Q: The target is a DNA-binding transcriptional regulator of the ArsR family, from Pseudomonadota.

Target sequence: MDTKQTLAALAALAQESRLAVFRLLVQAGPTGLAASKIGEQLAIAPSSLSFHLKELSHAGLIVSRQEGRFVIYSADTGTMHGLIGFLTENCCGGGTC

Starting binder: QPPFELTDETKAILEKYKDKSPMGRRLYDIFDAVGKAGEDQEVLLLKALKKEAAKNPKPAQYLLAKFVALLMGEKGAEEAFTKALEAAAKN

Folding the sequences together gives this model.
């Protein structure tokens, strides 16, 4: 990940519903969850959740797949670890620490 | 889904350094303000730490990294965050 991608991911996570959705999907693992299950567990209205899922997807934090009539969302753990790794690697090796 | 809670160790670090360094004072003020907010504390802290990382990239960037790991439930993240907090607060 580069600095621009890192800042975009942090910006997407800096909203209470988006943070909660992302954390739930990390916990759910590669299996993921349908939007109805996400909304049920977090008590988020479907229209609001749809908007949050779009924003998280645009930031590269989540991916989706089609299973029949349902869209299943899962966290992109590679993006999550890339975010943490980018911030960690630039602590002492990139200048002043 | 429990709300974000400061550990007793985190509170002790903030108190210890609030008058010992410029970053120690700023971190104390950030955590105090977030604690008084009553809601959205994790988001508020994330935003505040991102702002600090922009000013003081190395110690604040490391602290931000460990806070993100803590929010994501990574194993050992609480201890790593506490160590990063103390290291940052010394500056």
């Amino acid at each position: 990940m580069d600095t621009k991608q890192t800042l975009a991911a942090l910006a997407a996570l800096a909203q209470e519903s988006r943070l909660a959705v992302f954390r739930l999907l990390v916990q759910a693992g590669p299996t993921g969850l349908a939007a109805s299950k996400i909304g049920e567990q977090l008590a988020i209205a479907p229209s609001s959740l749809s908007f949050h899922l779009k924003e998280l997807s645009h930031a590269g934090l989540i991916v989706s797949r089609q299973e029949g009539r349902f869209v299943i969302y899962s966290a992109d753990t590679g993006t999550m670890h890339g975010l943490i790794g980018f911030l960690t690697e630039n602590c002492c090796g990139g200048g002043t620490c | 889904q429990p709300p974000f809670e400061l550990t007793d160790e985190t509170k002790a670090i903030l108190e210890k350094y609030k008058d010992k360094s410029p970053m120690g004072r700023r971190l104390y003020d950030i955590f105090d303000a977030v604690g008084k907010a009553g809601e959205d504390q994790e988001v508020l802290l994330l935003k505040a730490l991102k702002k600090e990382a922009a000013k003081n990239p190395k110690p604040a960037q490391y602290l931000l990294a460990k806070f993100v790991a803590l929010l994501m439930g990574e194993k050992g993240a609480e201890e790593a965050f506490t160590k990063a907090l103390e290291a940052a607060a010394k500056n």

All structures and outcomes here are computed, and none is confirmed by experiment.

What does L46Y/E74K do to the binder?

A: It is predicted to diminish binding sharply, so the starting design remains the reference. Binder Leu46, in helix 3, rests against target Leu13 and Ala14, while the binder's loop residue Glu74 hydrogen-bonds to target His81. The mutant cannot be placed reliably on the target. Tyrosine may be too bulky, or the charge reversal may cost the hydrogen bond.

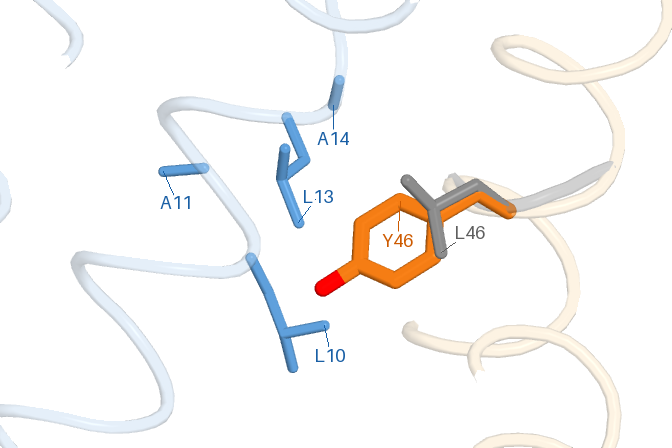
L46Y overlaid on the reference pose near target Leu10, Ala11, Leu13 and Ala14, with the old side chain gray, the new one orange and target residues blue. Only one of the repeated predictions is pictured each time, with dashes for its possible hydrogen bonds; a bond that most other predictions lack is treated as absent in the text.

Q: How does K50I fare?

A: This is a far better predicted binder, and it becomes the reference. In binder helix 3, Lys50 touches only target Leu10, whereas isoleucine covers both Leu10 and Ala11. A branched hydrocarbon probably suits this nonpolar patch better than a charged side chain. Binder Ala53, Tyr62 and Leu64 also gain contacts with target Leu7, Cys97 and Leu10, respectively, although binder Leu71 loses target Leu19 and binder Met72 loses target Arg23.

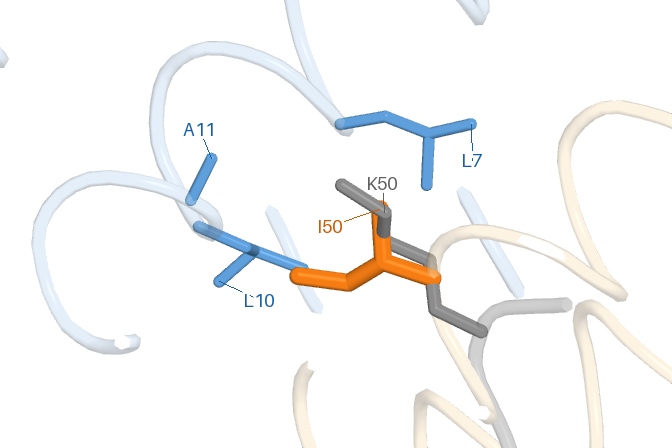
K50I beside target Leu7, Leu10 and Ala11.

Q: What about Q61L/M72Y?

A: The pair is predicted to destabilize the complex severely. In the reference, binder helix 4 sets Gln61 against target Leu87 and Met72 against target Met80. The mutant has no dependable pose. A rigid ring may fit poorly where flexible methionine lies, but the loss of glutamine could matter too.

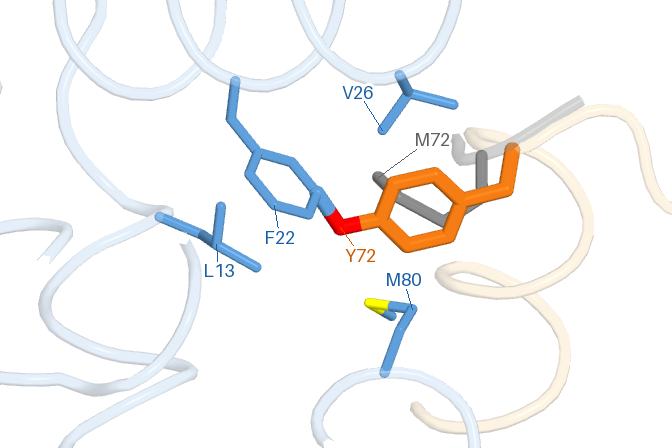
M72Y with target Leu13, Phe22, Val26 and Met80.

Q: And D40N/A69K?

A: It is predicted to boost binding, and both mutations join K50I in the reference. Binder Asp40 sits in a loop close to target Glu16, and asparagine keeps that contact while presumably easing the repulsion between the two acids. In binder helix 4, Ala69 only grazes target Ile84, while the longer lysine lies against it. Either change, or both, could supply the gain.

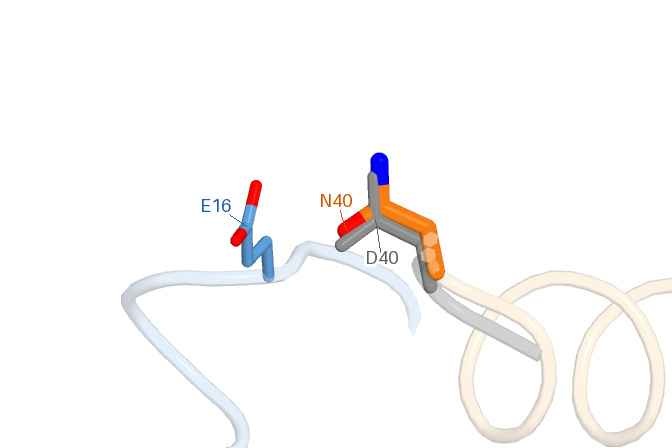
D40N next to target Glu16.

Q: What happens with Q61W?

A: The mutant is a much poorer predicted binder. Binder Gln61 normally meets target Leu87, and with tryptophan there the bound arrangement becomes uncertain. Since this is a lone mutation, it suggests that the site cannot accommodate a large ring, even with a hydrophobic neighbor.

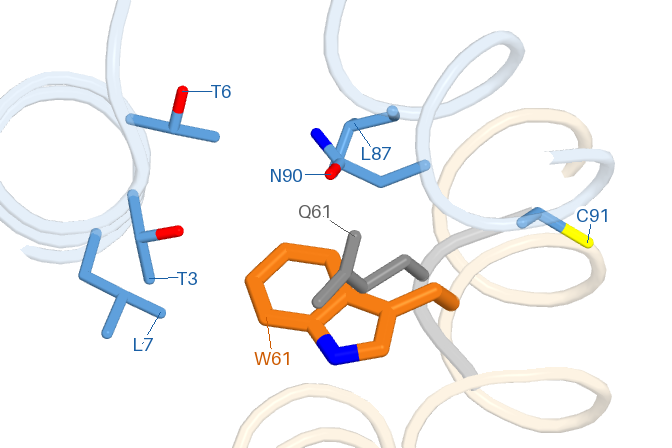
Q61W among target Thr3, Thr6, Leu7, Leu87, Asn90 and Cys91.

Q: What is the effect of E39K/A54K?

A: Predicted binding is essentially unchanged, and the reference stays. Binder position 39, in a loop, makes no lasting target contact with either charge. Lys54, in binder helix 3, reaches target Leu7 more fully than alanine does, but the added contact brings no evident benefit.

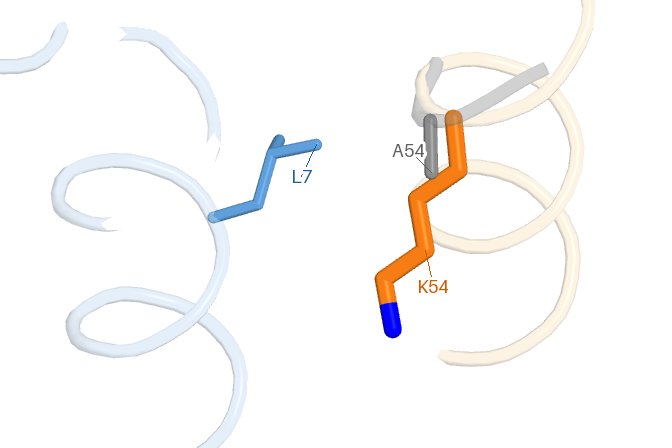
A54K alongside target Leu7.

Q: How does A53E/L64V compare?

A: It is predicted to diminish binding greatly. Binder Ala53, in helix 3, touches target Leu7, and binder Leu64, in helix 4, spans target Leu10 and Leu87. No trustworthy pose emerges for the mutant. Glutamate would put a charge against a leucine, and valine may be too short to bridge the other two, so both are plausible causes.

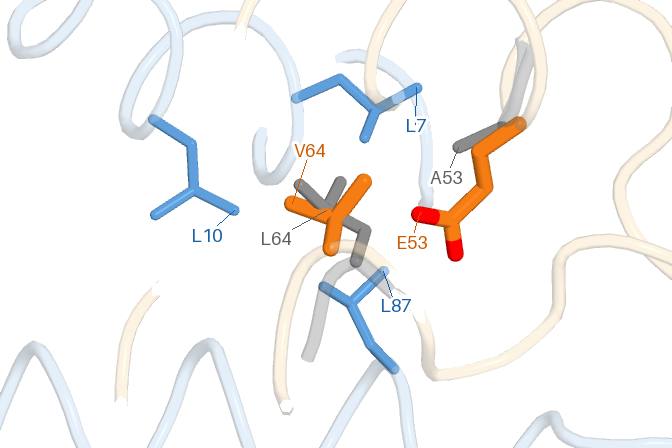
L64V and A53E superimposed on the reference pose, with target Leu7, Leu10 and Leu87.

Q: What comes of N40K/I50S?

A: A far poorer predicted binder results. Binder Lys40 still contacts target Glu16, but Ser50 only brushes target Leu10, where isoleucine covers Leu10 and Ala11. Binder Ala53 and Val68 also lose target Leu7 and Leu10, respectively, and new contacts elsewhere, such as binder Met72 with target Val26, do not compensate. The small, polar serine seems the likelier cause, though its effect is not isolated.

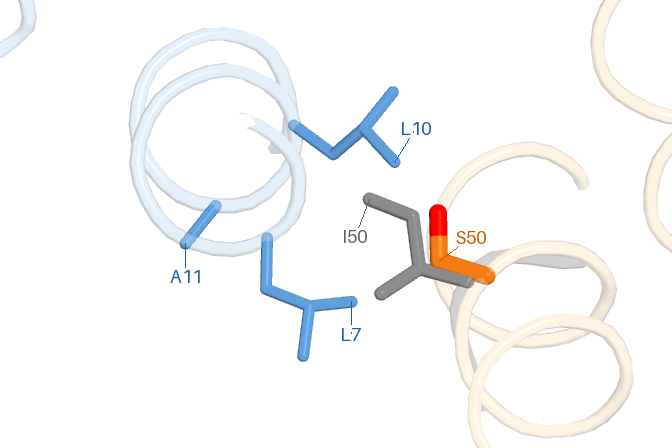
I50S facing target Leu7, Leu10 and Ala11.

Q: And L46A by itself?

A: This mutation is predicted to destabilize the complex markedly. Binder Leu46 lies on target Leu13 and Ala14, and trimming it to a methyl group leaves the binder without a convincing placement. The leucine's nonpolar bulk appears to be an important anchor for helix 3.

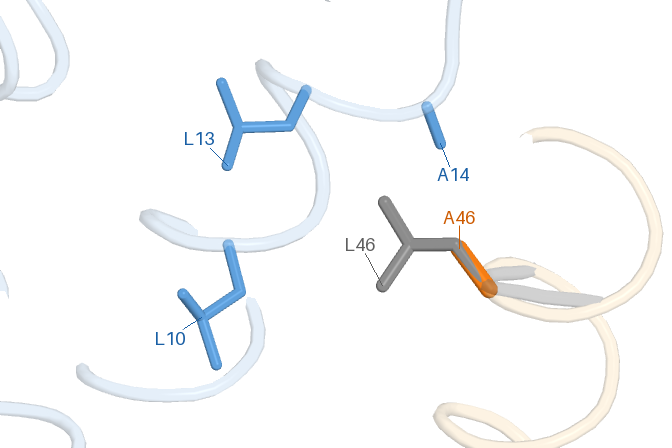
L46A overlaid on the reference pose by target Leu10, Leu13 and Ala14.

Q: What does A65M do?

A: It is predicted to diminish binding steeply. Binder Ala65, in helix 4, sits against target Leu87, and the methionine mutant has no well-defined binding position. Alanine probably lets the helices approach closely, leaving little room for a longer side chain, however hydrophobic.

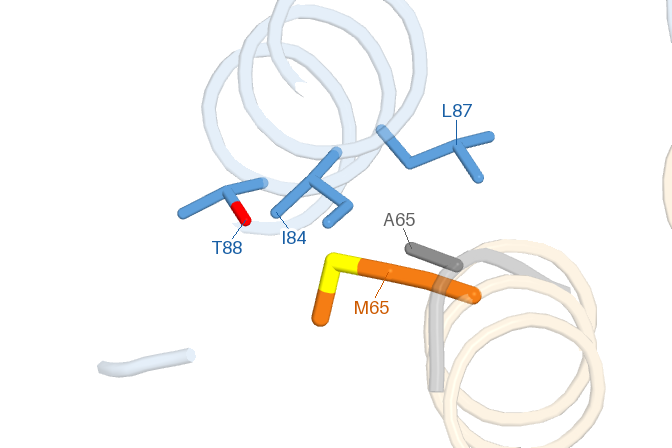
A65M near target Ile84, Leu87 and Thr88.

Q: Where does A54R/L71M stand?

A: It is a poorer predicted binder than the reference. Binder Arg54 makes fuller contact with target Leu7 than alanine does. Met71, in binder helix 4, keeps the backbone hydrogen bond to target Arg23 and adds contact with target Leu19, while binder Val68 picks up target Met80. These gains do not explain the decline.

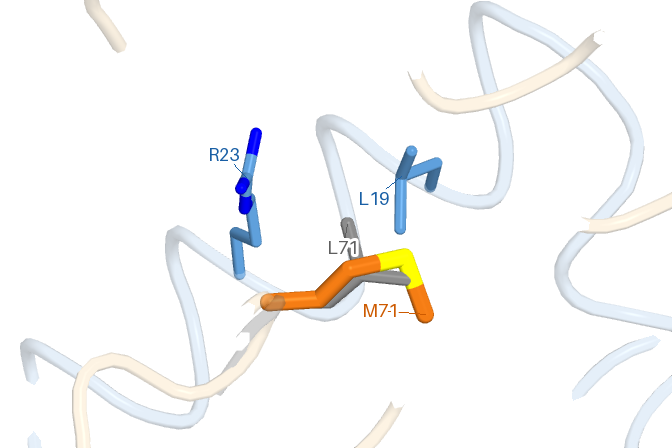
L71M with target Leu19 and Arg23.

Q: How about K47L/K69G?

A: Together they are predicted to destabilize the complex heavily. Binder Lys47, in helix 3, leans on target Ala14, and binder Lys69 on target Ile84. The mutant's pose is too uncertain to read. Glycine removes a contacting side chain and may loosen helix 4, while leucine may be a poor substitute for the longer, more flexible Lys47.

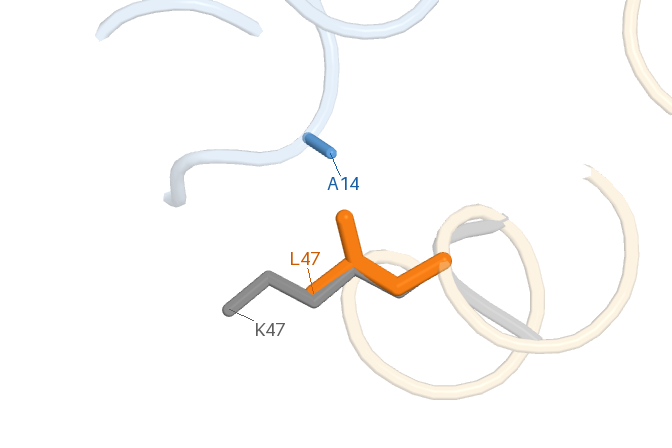
K47L superimposed on the reference pose beside target Ala14.

Q: What is the outcome for Y17K/I50A?

A: This mutant is a much poorer predicted binder, with no reliable docking arrangement. Alanine at binder position 50 removes most of the side chain that covers target Leu10 and Ala11. Binder Tyr17, in helix 1, has no persistent target contact, but replacing it might disturb the binder's own fold.

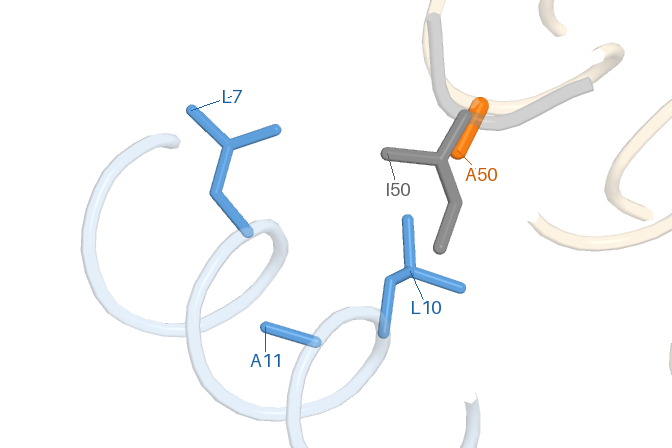
I50A next to target Leu7, Leu10 and Ala11.

Q: And A33K?

A: Predicted binding stays about level, so the mutation is not carried forward. Binder position 33 lies in helix 2, and neither alanine nor lysine engages the target consistently, which probably explains the tolerance.

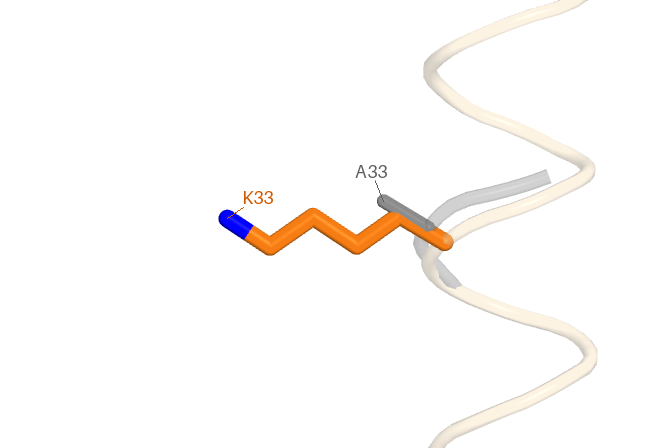
A33K, with no target residue near enough to be drawn.

Q: How does I50V/K69R turn out?

A: It is predicted to diminish binding. Binder Arg69 preserves the contact that lysine makes with target Ile84. Binder Val50, one carbon smaller than isoleucine, only skims target Leu7, Leu10 and Ala11. That looser fit suggests that size matters here as well as hydrophobicity, although arginine may contribute to the loss.

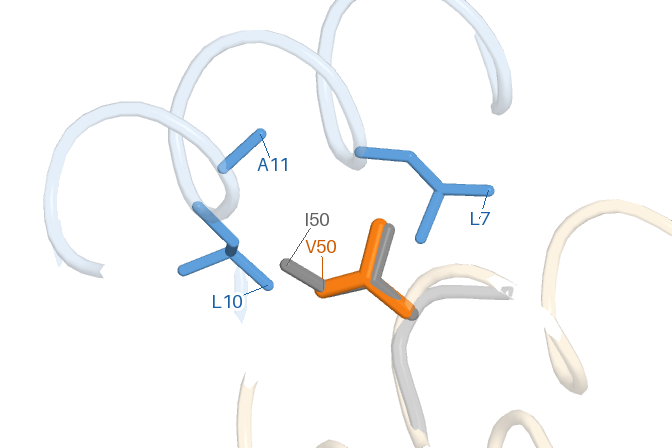
I50V alongside target Leu7, Leu10 and Ala11.

Q: What follows from L46I/A65W?

A: The combination is predicted to destabilize the complex greatly, and no credible pose remains. Isoleucine moves the branch point of binder Leu46, possibly spoiling its fit on target Leu13 and Ala14. Tryptophan in place of binder Ala65 would probably crowd target Leu87, in keeping with the result for A65M.

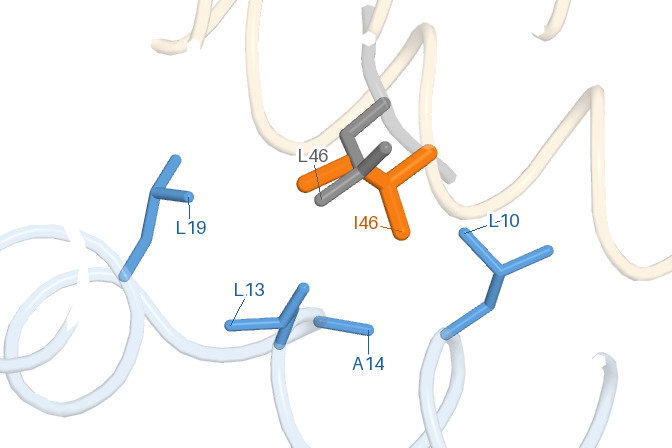
L46I among target Leu10, Leu13, Ala14 and Leu19.

Q: What about E74G/A87L?

A: It is a far poorer predicted binder. Binder Glu74 gives up its hydrogen bond to target His81, and the glycine makes only glancing contact with target Arg23. In binder helix 5, Ala87 lightly touches target Cys97, whereas leucine finds no regular partner. Other contacts shift, with binder Val43 trading target Leu19 for Glu16. The lost hydrogen bond is a plausible cause, but an effect of the leucine cannot be excluded.

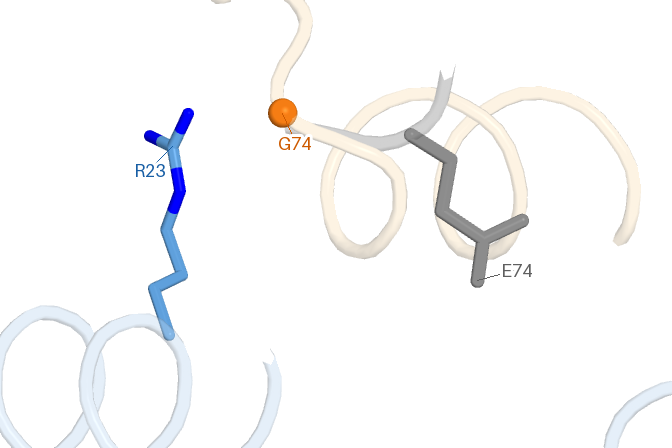
E74G near target Arg23, with the reference binder overlaid on the mutant's pose.

Q: Which design is best overall?

A: The D40N/K50I/A69K mutant, a far better predicted binder than the starting design, with a confidently modelled interface.

Its sequence: QPPFELTDETKAILEKYKDKSPMGRRLYDIFDAVGKAGENQEVLLLKALIKEAAKNPKPAQYLLAKFVKLLMGEKGAEEAFTKALEAAAKN

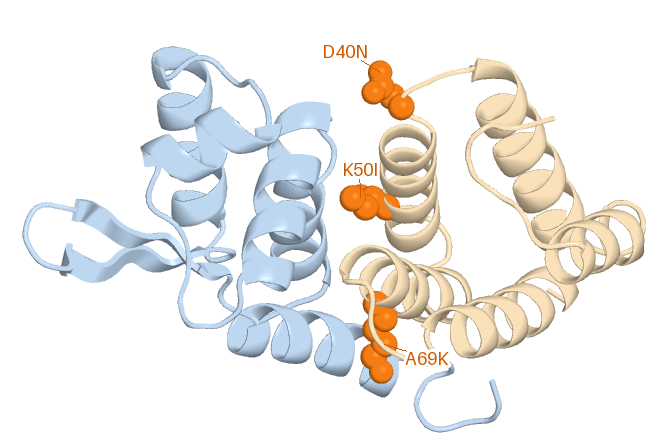
The whole final complex, with the target pale blue, the binder pale orange and the side chains changed by D40N/K50I/A69K as orange spheres.

Q: What does this target want from a binder?

A: The predictions favor a closely fitted, largely nonpolar face on binder helices 3 and 4. The clearest evidence supports isoleucine at 50 against target Leu10 and Ala11, leucine at 46 against target Leu13 and Ala14, and a small alanine at 65 against target Leu87. Binder Leu64, Val68 and Met72 extend this face across target Leu10, Leu87, Ile84 and Met80, though their individual contributions are not isolated.

Around that core, the favored design has neutral Asn40 beside target Glu16, Gln61 on target Leu87, and lysines at 47 and 69 along target Ala14 and Ile84. It also keeps a salt bridge from binder Glu42 to target Arg23 and a hydrogen bond from binder Glu74 to target His81.

The predictions argue against shrinking binder residues 46 or 50 and against bulky replacements at 61 or 65. Changes at 33, 39 and 54 show no predicted benefit, and extra contacts alone do not ensure a better predicted binder.